# Fitting a Minibinder to a Brevundimonas Endonuclease Domain

How do you cover an oily patch of protein when charged side chains line its rim? Burying nonpolar atoms is favorable, but pulling a charge out of water is costly unless it finds a partner. That was the problem posed by our target, an endonuclease domain-containing protein from an unclassified Brevundimonas, possibly represented here by one domain.

The target sequence: MWRALRGRALADLRFRRQHPIGPYILDFYCHELKLAVEVDGQVHEHPDRLAHDQRRTDWLNQQGIRVIRIAARDVLDDLDAALGFIRRSAGR

The starting binder, 68 residues with a leading loop and two helices: QNQSSDEEMSLSDVARSINARMVRMIIRKLRAARKAGSPAVAELERMLARGLSNMARARAEIEKEEAQ

Modelled complex:
């Protein structure tokens, strides 16, 4: 049913929580789009975390998995805007 | 094989899950900050209010859809 991916509302996409892949566990993963949604739950950022996040993202990109990162505070501040961002990123 | 059938979530479920997780974490931090007399209390209270507002809106959307 290839038609379902083209005409389907993005709200119908299915995500799996805490999805293991390779050396990583993804917060949310949609196999249909090969899309990982990674949530930053920290209220602060440290440089060491940025380097680790780069290696994680690079590895996932090599597997054909696209990663979008969203700050948990952004979800908190405006849930609808965060949903819209994810939808636009998933749909391109 | 049962563990391979992870719970499947809609995009809206993902956003609600993130918000609920934040609300729980904020509540824990707020309790600790109040006991400590921390200056972080005000910011944590604002964050909690946002998270609770998001939850109330999500419930209203569900009720609206069920009424159709």
């Amino acid at each position: 049913m290839w038609r379902a991916l083209r005409g389907r509302a993005l709200a119908d996409l299915r995500f799996r929580r805490q999805h293991p892949i390779g050396p990583y566990i993804l917060d949310f993963y949609c196999h249909e789009l090969k899309l990982a949604v990674e949530v930053d739950g920290q209220v602060h950022e440290h440089p060491d975390r940025l380097a680790h996040d780069q290696r994680r993202t690079d590895w996932l990109n090599q597997q054909g998995i696209r990663v979008i990162r969203i700050a948990a505070r952004d979800v908190l501040d405006d849930l609808d805007a965060a949903l819209g961002f994810i939808r636009r990123s998933a749909g391109r | 094989q049962n563990q391979s059938s992870d719970e499947e979530m809609s995009l809206s479920d993902v956003a609600r899950s993130i918000n609920a997780r934040m609300v729980r974490m904020i509540i824990r931090k707020l309790r600790a900050a109040r006991k400590a007399g921390s200056p972080a209390v005000a910011e944590l209270e604002r964050m909690l209010a946002r998270g609770l507002s998001n939850m109330a809106r999500a419930r209203a959307e569900i009720e609206k859809e069920e009424a159709q």

Nothing here was measured; every structure and outcome was predicted. Each design introduced mutations into the running best, initially this starting binder.

## 1. S10→D and E43→K

The binder's loop residue S10 grazed target A11, L13 and F15, while E43, in helix 2, formed a salt bridge with target R73. These mutations made for an essentially unchanged binder in the prediction and were dropped. D10 stayed peripheral, and K43 put like charges together, so the bridge seemed dispensable.

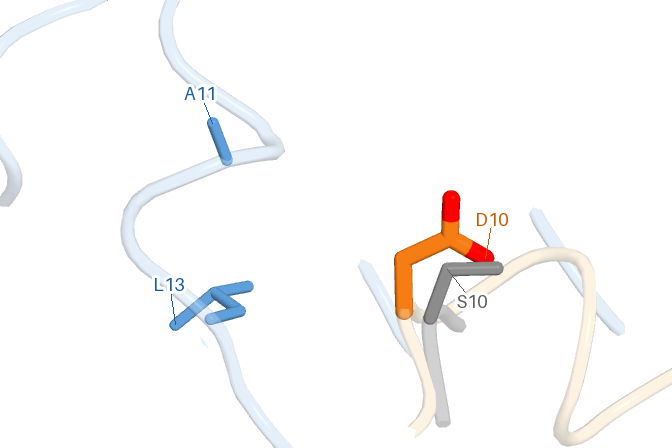
S10→D near target A11 and L13, with the old side chain gray, the new one orange and target residues blue. The close-ups each come from a single predicted structure, whose polar contacts are dashed; only those that persist from model to model count as bonds in the text.

## 2. M9→K and N54→W

In the loop, M9 lay against target F15 and F28, sharing a backbone hydrogen bond with the former. In helix 2, N54 bonded to target L76's backbone and touched L79. With both mutations applied, predicted binding weakened sharply. No reliable pose emerged; burying a charge or adding bulk could have been responsible.

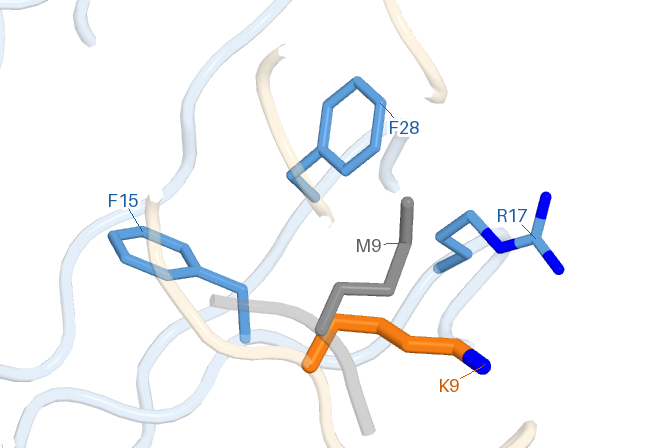
M9→K near target F15, R17 and F28.

## 3. E7→F, A15→M and R50→K

Loop residue E7 skimmed target F15, R16 and R17; A15, in helix 1, met target L79 and L83; R50, in helix 2, met target L76 and D77. This variant's engagement likely intensified, and it became the running best. F7 settled against target R16, M15 additionally reached target V75, A82 and I86, and K50 kept arginine's partners. Methionine plausibly filled a hydrophobic hollow, though the three mutations shared the credit.

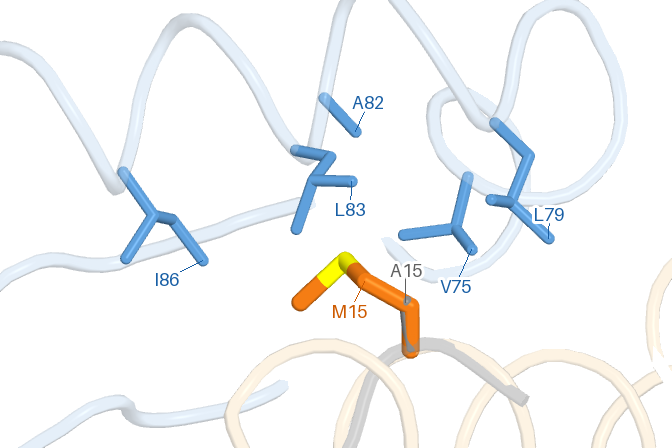
A15→M among target V75, L79, A82, L83 and I86.

## 4. D6→G

D6, in the loop, had no lasting target contact. Glycine made for an equivalent predicted binder and was not kept. It only brushed target R16, suggesting little was at stake.

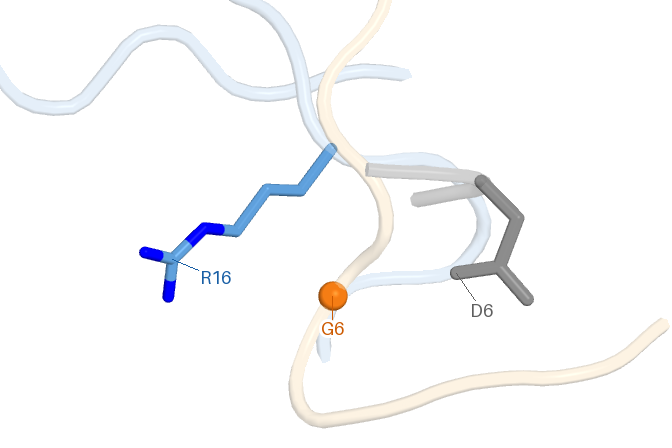
D6→G near target R16, with the old binder laid onto the new pose.

## 5. F7→P, I18→A and M25→I

F7 rested on target R16. In helix 1, I18 nestled among target F28, V39, A72 and V75, while M25 grazed target Q42. With these mutations, modelled binding weakened greatly. A18 retained only target V39, and P7 and I25 made glancing contacts. Binder R21 gained a salt bridge to target D27 and a hydrogen bond to V39's backbone, apparently too little to offset the lost packing.

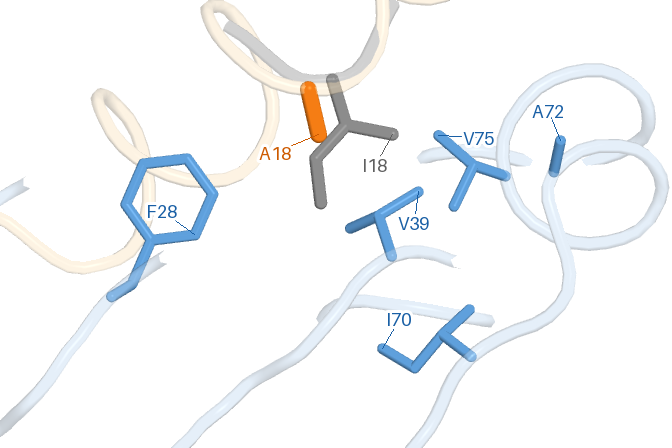
I18→A among target F28, V39, A72 and V75.

## 6. N19→L

N19, in helix 1, lightly touched target V75, L76 and L79. The variant's engagement likely remained steady, so the running best stood. L19 packed against target V75 and L76, but binder M15 lost target A82, perhaps an even trade.

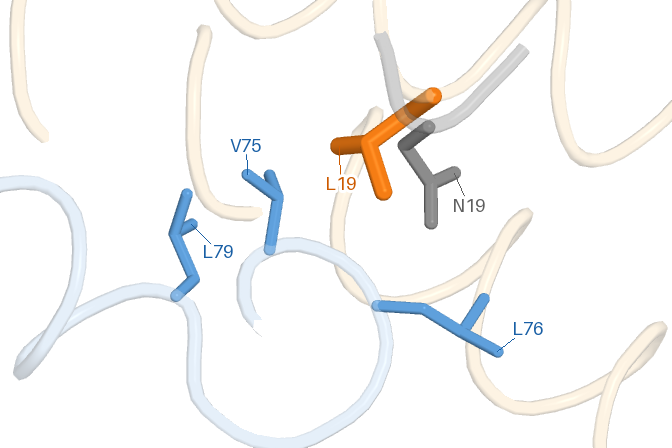
N19→L beside target V75, L76 and L79.

## 7. E8→I, R21→L and M22→D

Loop residue E8 leaned on target R14. In helix 1, R21 met target V39, and M22 covered target A72, R73 and L76. The mutations made for a far worse predicted binder, with no trustworthy pose. My suspicion falls on aspartate facing nonpolar surface, but it was never tested alone.

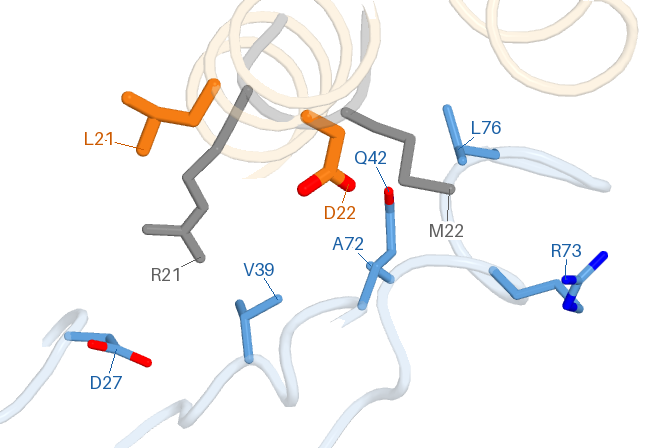
M22→D and R21→L near target V39, A72, R73 and L76.

## 8. I18→R, R21→L and E43→D

I18 occupied the hollow by target F28, R21 touched target V39, and E43 paired with target R73. Once all three were changed, computed binding fell steeply. The binder could not be placed confidently, possibly because arginine brought charge into that oily hollow.

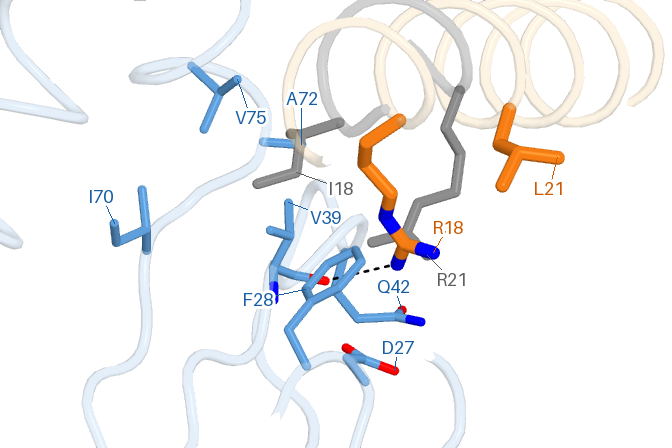
I18→R and R21→L near target D27, F28, V39 and V75.

## 9. A58→T

A58, in helix 2, made no consistent target contact. This variant's engagement likely intensified, making it the running best. T58 and binder R57 both now reached target L79, and binder N54 gained a hydrogen bond to target V75's backbone. Threonine's extra bulk may have helped cover that leucine.

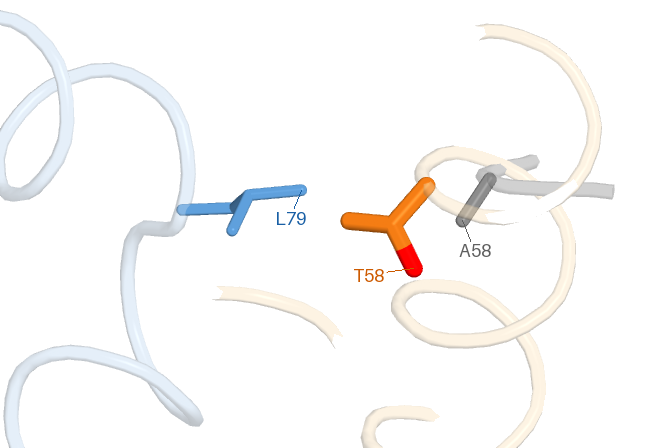
A58→T beside target L79.

## 10. V14→M

V14, in helix 1, sat against target F15 and F28. Methionine made for a worse predicted binder. It also reached target V37, but binder R21 lost target V39. Perhaps the longer side chain nudged the helix out of a snug fit.

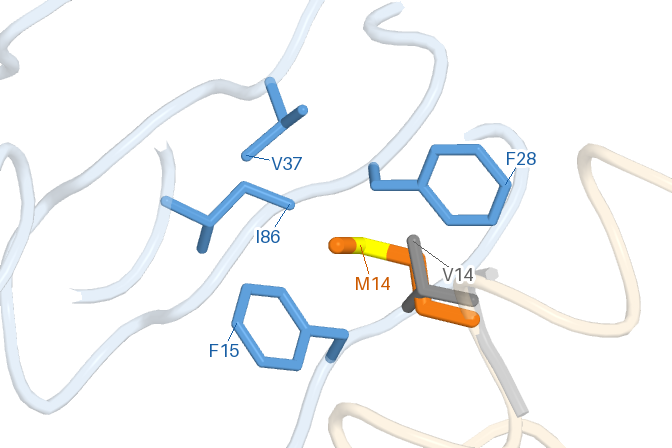
V14→M among target F15, F28, V37 and I86.

## 11. S12→H and R16→H

Neither of these helix 1 residues touched the target steadily. With both mutations applied, predicted binding strengthened, giving a new running best. H12 lay against target L83, while H16 stayed clear; binder M15 and R21 lost target A82 and V39, respectively. A ring covering leucine could explain the gain, though H16 may have contributed indirectly.

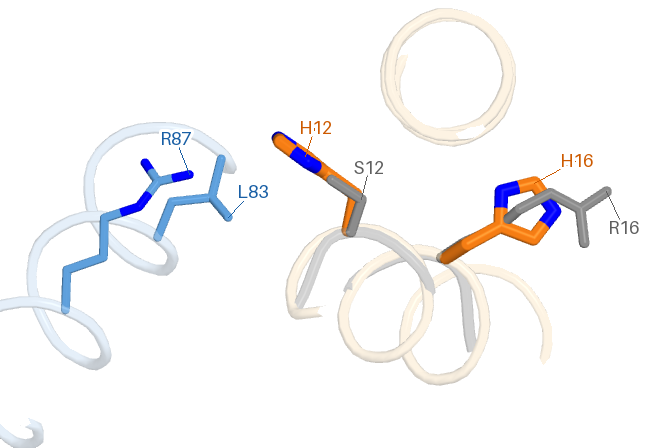
S12→H and R16→H, with target L83 and R87.

## 12. D6→G and K50→R

D6 had no regular partner, and K50 by now touched only target L76. The variant's engagement likely held steady, and neither mutation was retained. G6 stayed clear, while R50 regained target D77, a contact that seemed to add little.

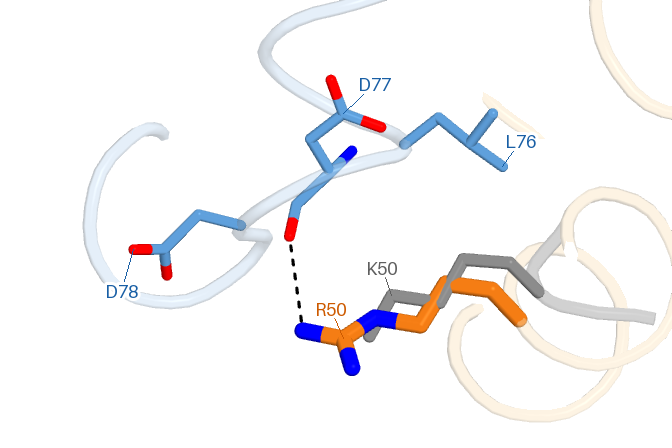
K50→R near target L76, D77 and D78.

## 13. N2→I

N2, near the binder's tip, had no stable target contact. Isoleucine made for a far worse predicted binder. I2 found no partner either. Elsewhere, binder R57 and T58 lost target L79, while binder M15 and K50 regained target A82 and D77. These shifts did not readily explain so large a drop.

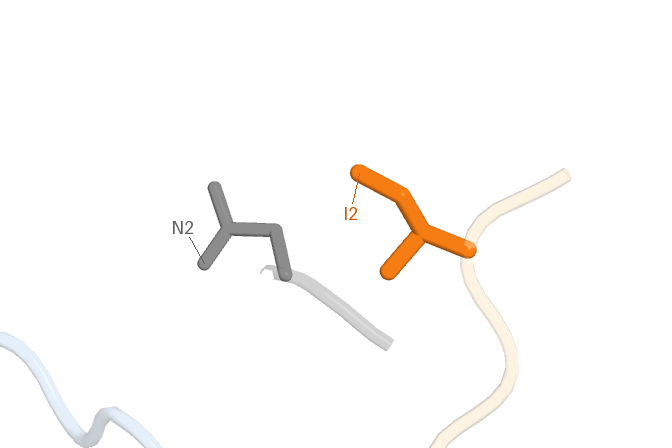
N2→I, with no target residue close enough to draw.

## 14. E8→Q, L11→K and G51→H

E8 formed a salt bridge with target R14. L11, in helix 1, fitted among target F15, L83, I86 and R87, and G51, in helix 2, skimmed target L76. With these mutations, modelled binding weakened drastically, leaving no dependable pose. Lysine in an oily niche beside arginine was one plausible cause.

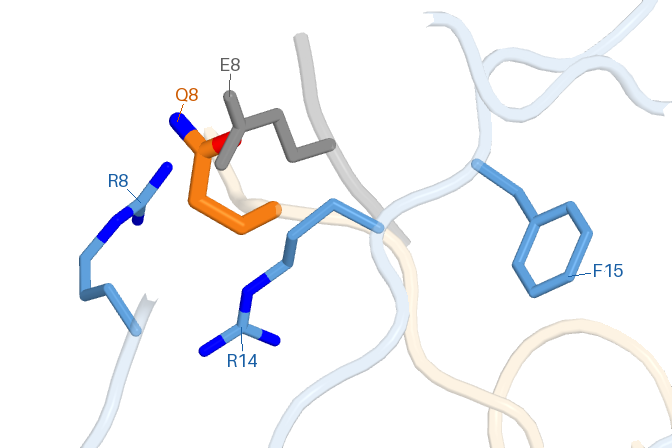
E8→Q near target R8, R14 and F15, laid onto the earlier pose.

## 15. S4→P

Loop residue S4 had no persistent target contact. The variant's engagement likely stayed level, and it was set aside. P4 found no partner, so any stiffening there seemed unimportant.

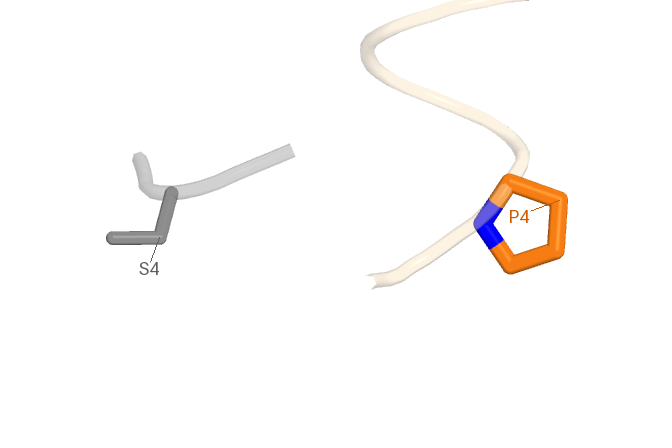
S4→P, with no target residue within drawing distance.

## 16. S5→P and K50→R

S5, in the loop, lacked a steady partner; K50 rested on target L76. The pair made for a comparable predicted binder, leaving the running best in place. P5 remained unengaged, and R50 again added target D77 without evident benefit.

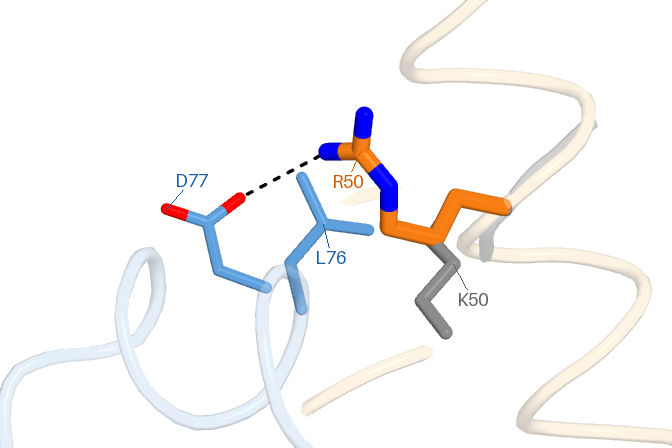
K50→R beside target L76 and D77.

## 17. Q3→P, E8→P and D13→G

Q3, in the loop, and D13, in helix 1, had no firm contacts, while E8 paired with target R14. With these mutations, predicted binding persisted about unchanged, and none was carried forward. Only P8 touched the target, at R14 and R16, where packing may have replaced the salt bridge.

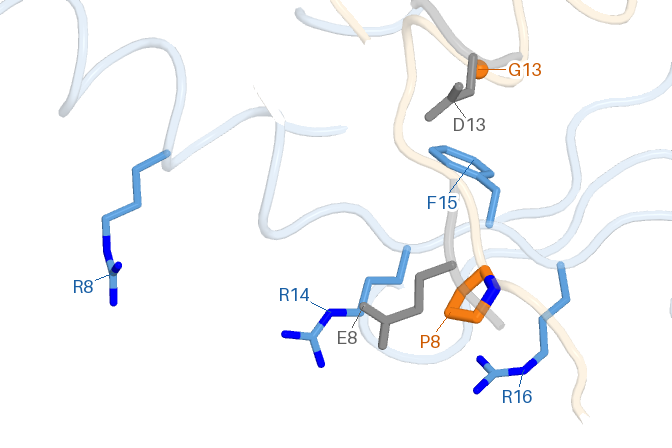
E8→P and D13→G, with target R8, R14, F15 and R16.

## 18. I18→F, N54→F and R57→L

I18 filled the hollow by target F28, N54 bonded to target L76's backbone, and R57 paired with target D80; the latter two also touched target L79. This variant's engagement likely faded severely, and no credible pose remained. Crowding by the rings, lost polar bonds, or both could have been responsible.

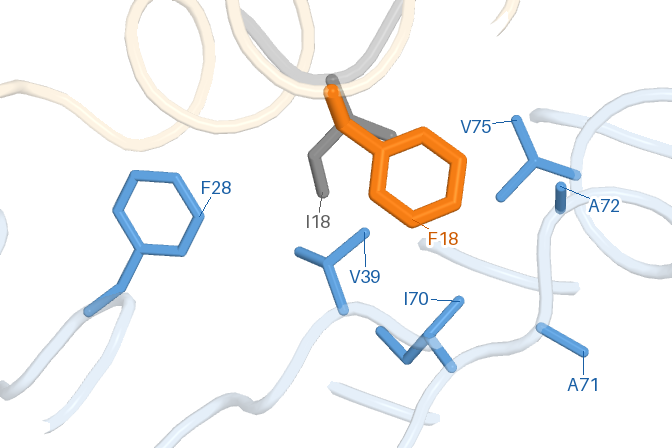
I18→F among target F28, V39, A72 and V75.

## 19. V14→M, M15→P and S17→L

Along helix 1, V14 met target F15 and F28; M15 met target V75, L79, L83 and I86; S17 touched target F28 and hydrogen-bonded to R17. The mutations made for a far worse predicted binder, whose placement was uncertain. V14→M had already hurt alone, and proline probably disrupted the helix.

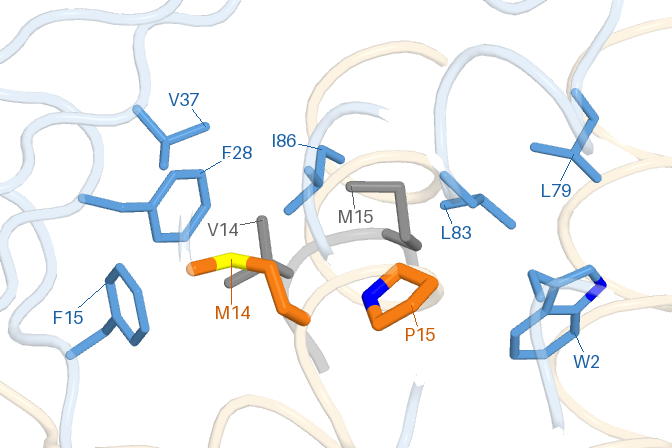
M15→P and V14→M near target F15, F28, L79, L83 and I86.

## What this target wanted

The overall best was design 11, predicted to be far better than the start. It carried E7→F, S12→H, A15→M, R16→H, R50→K and A58→T.

Its sequence: QNQSSDFEMSLHDVMHSINARMVRMIIRKLRAARKAGSPAVAELERMLAKGLSNMARTRAEIEKEEAQ

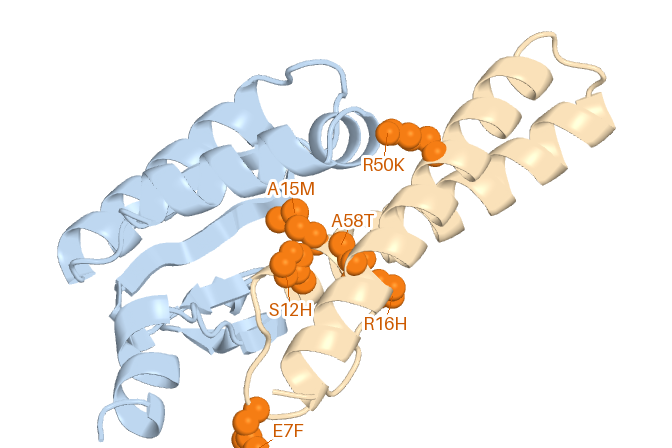
The final complex, with the target pale blue, the binder pale orange and changed side chains as orange spheres.

So what should you take away? The predictions favored a fitted hydrophobic face on helix 1: L11, a compact V14, M15, I18 and M22, spanning the patch from target F15 and F28 across to L76. They also favored extending coverage, with binder F7 on target R16, H12 on target L83 and T58 on target L79, although only threonine's benefit was isolated.

Around that face, the best design kept binder M9's backbone bond to target F15, N54's bond to target L76's backbone, and R57's salt bridge with target D80. The bridges from binder E8 and E43 appeared negotiable, and binder position 50 accepted lysine or arginine.

The predictions disfavored methionine at binder position 14 and, for unclear reasons, isoleucine at 2. Judging from combined mutations only, they also argued against charge at 9, 11, 18 or 22, shrinking or enlarging I18, aromatic rings at 54, and proline at 15.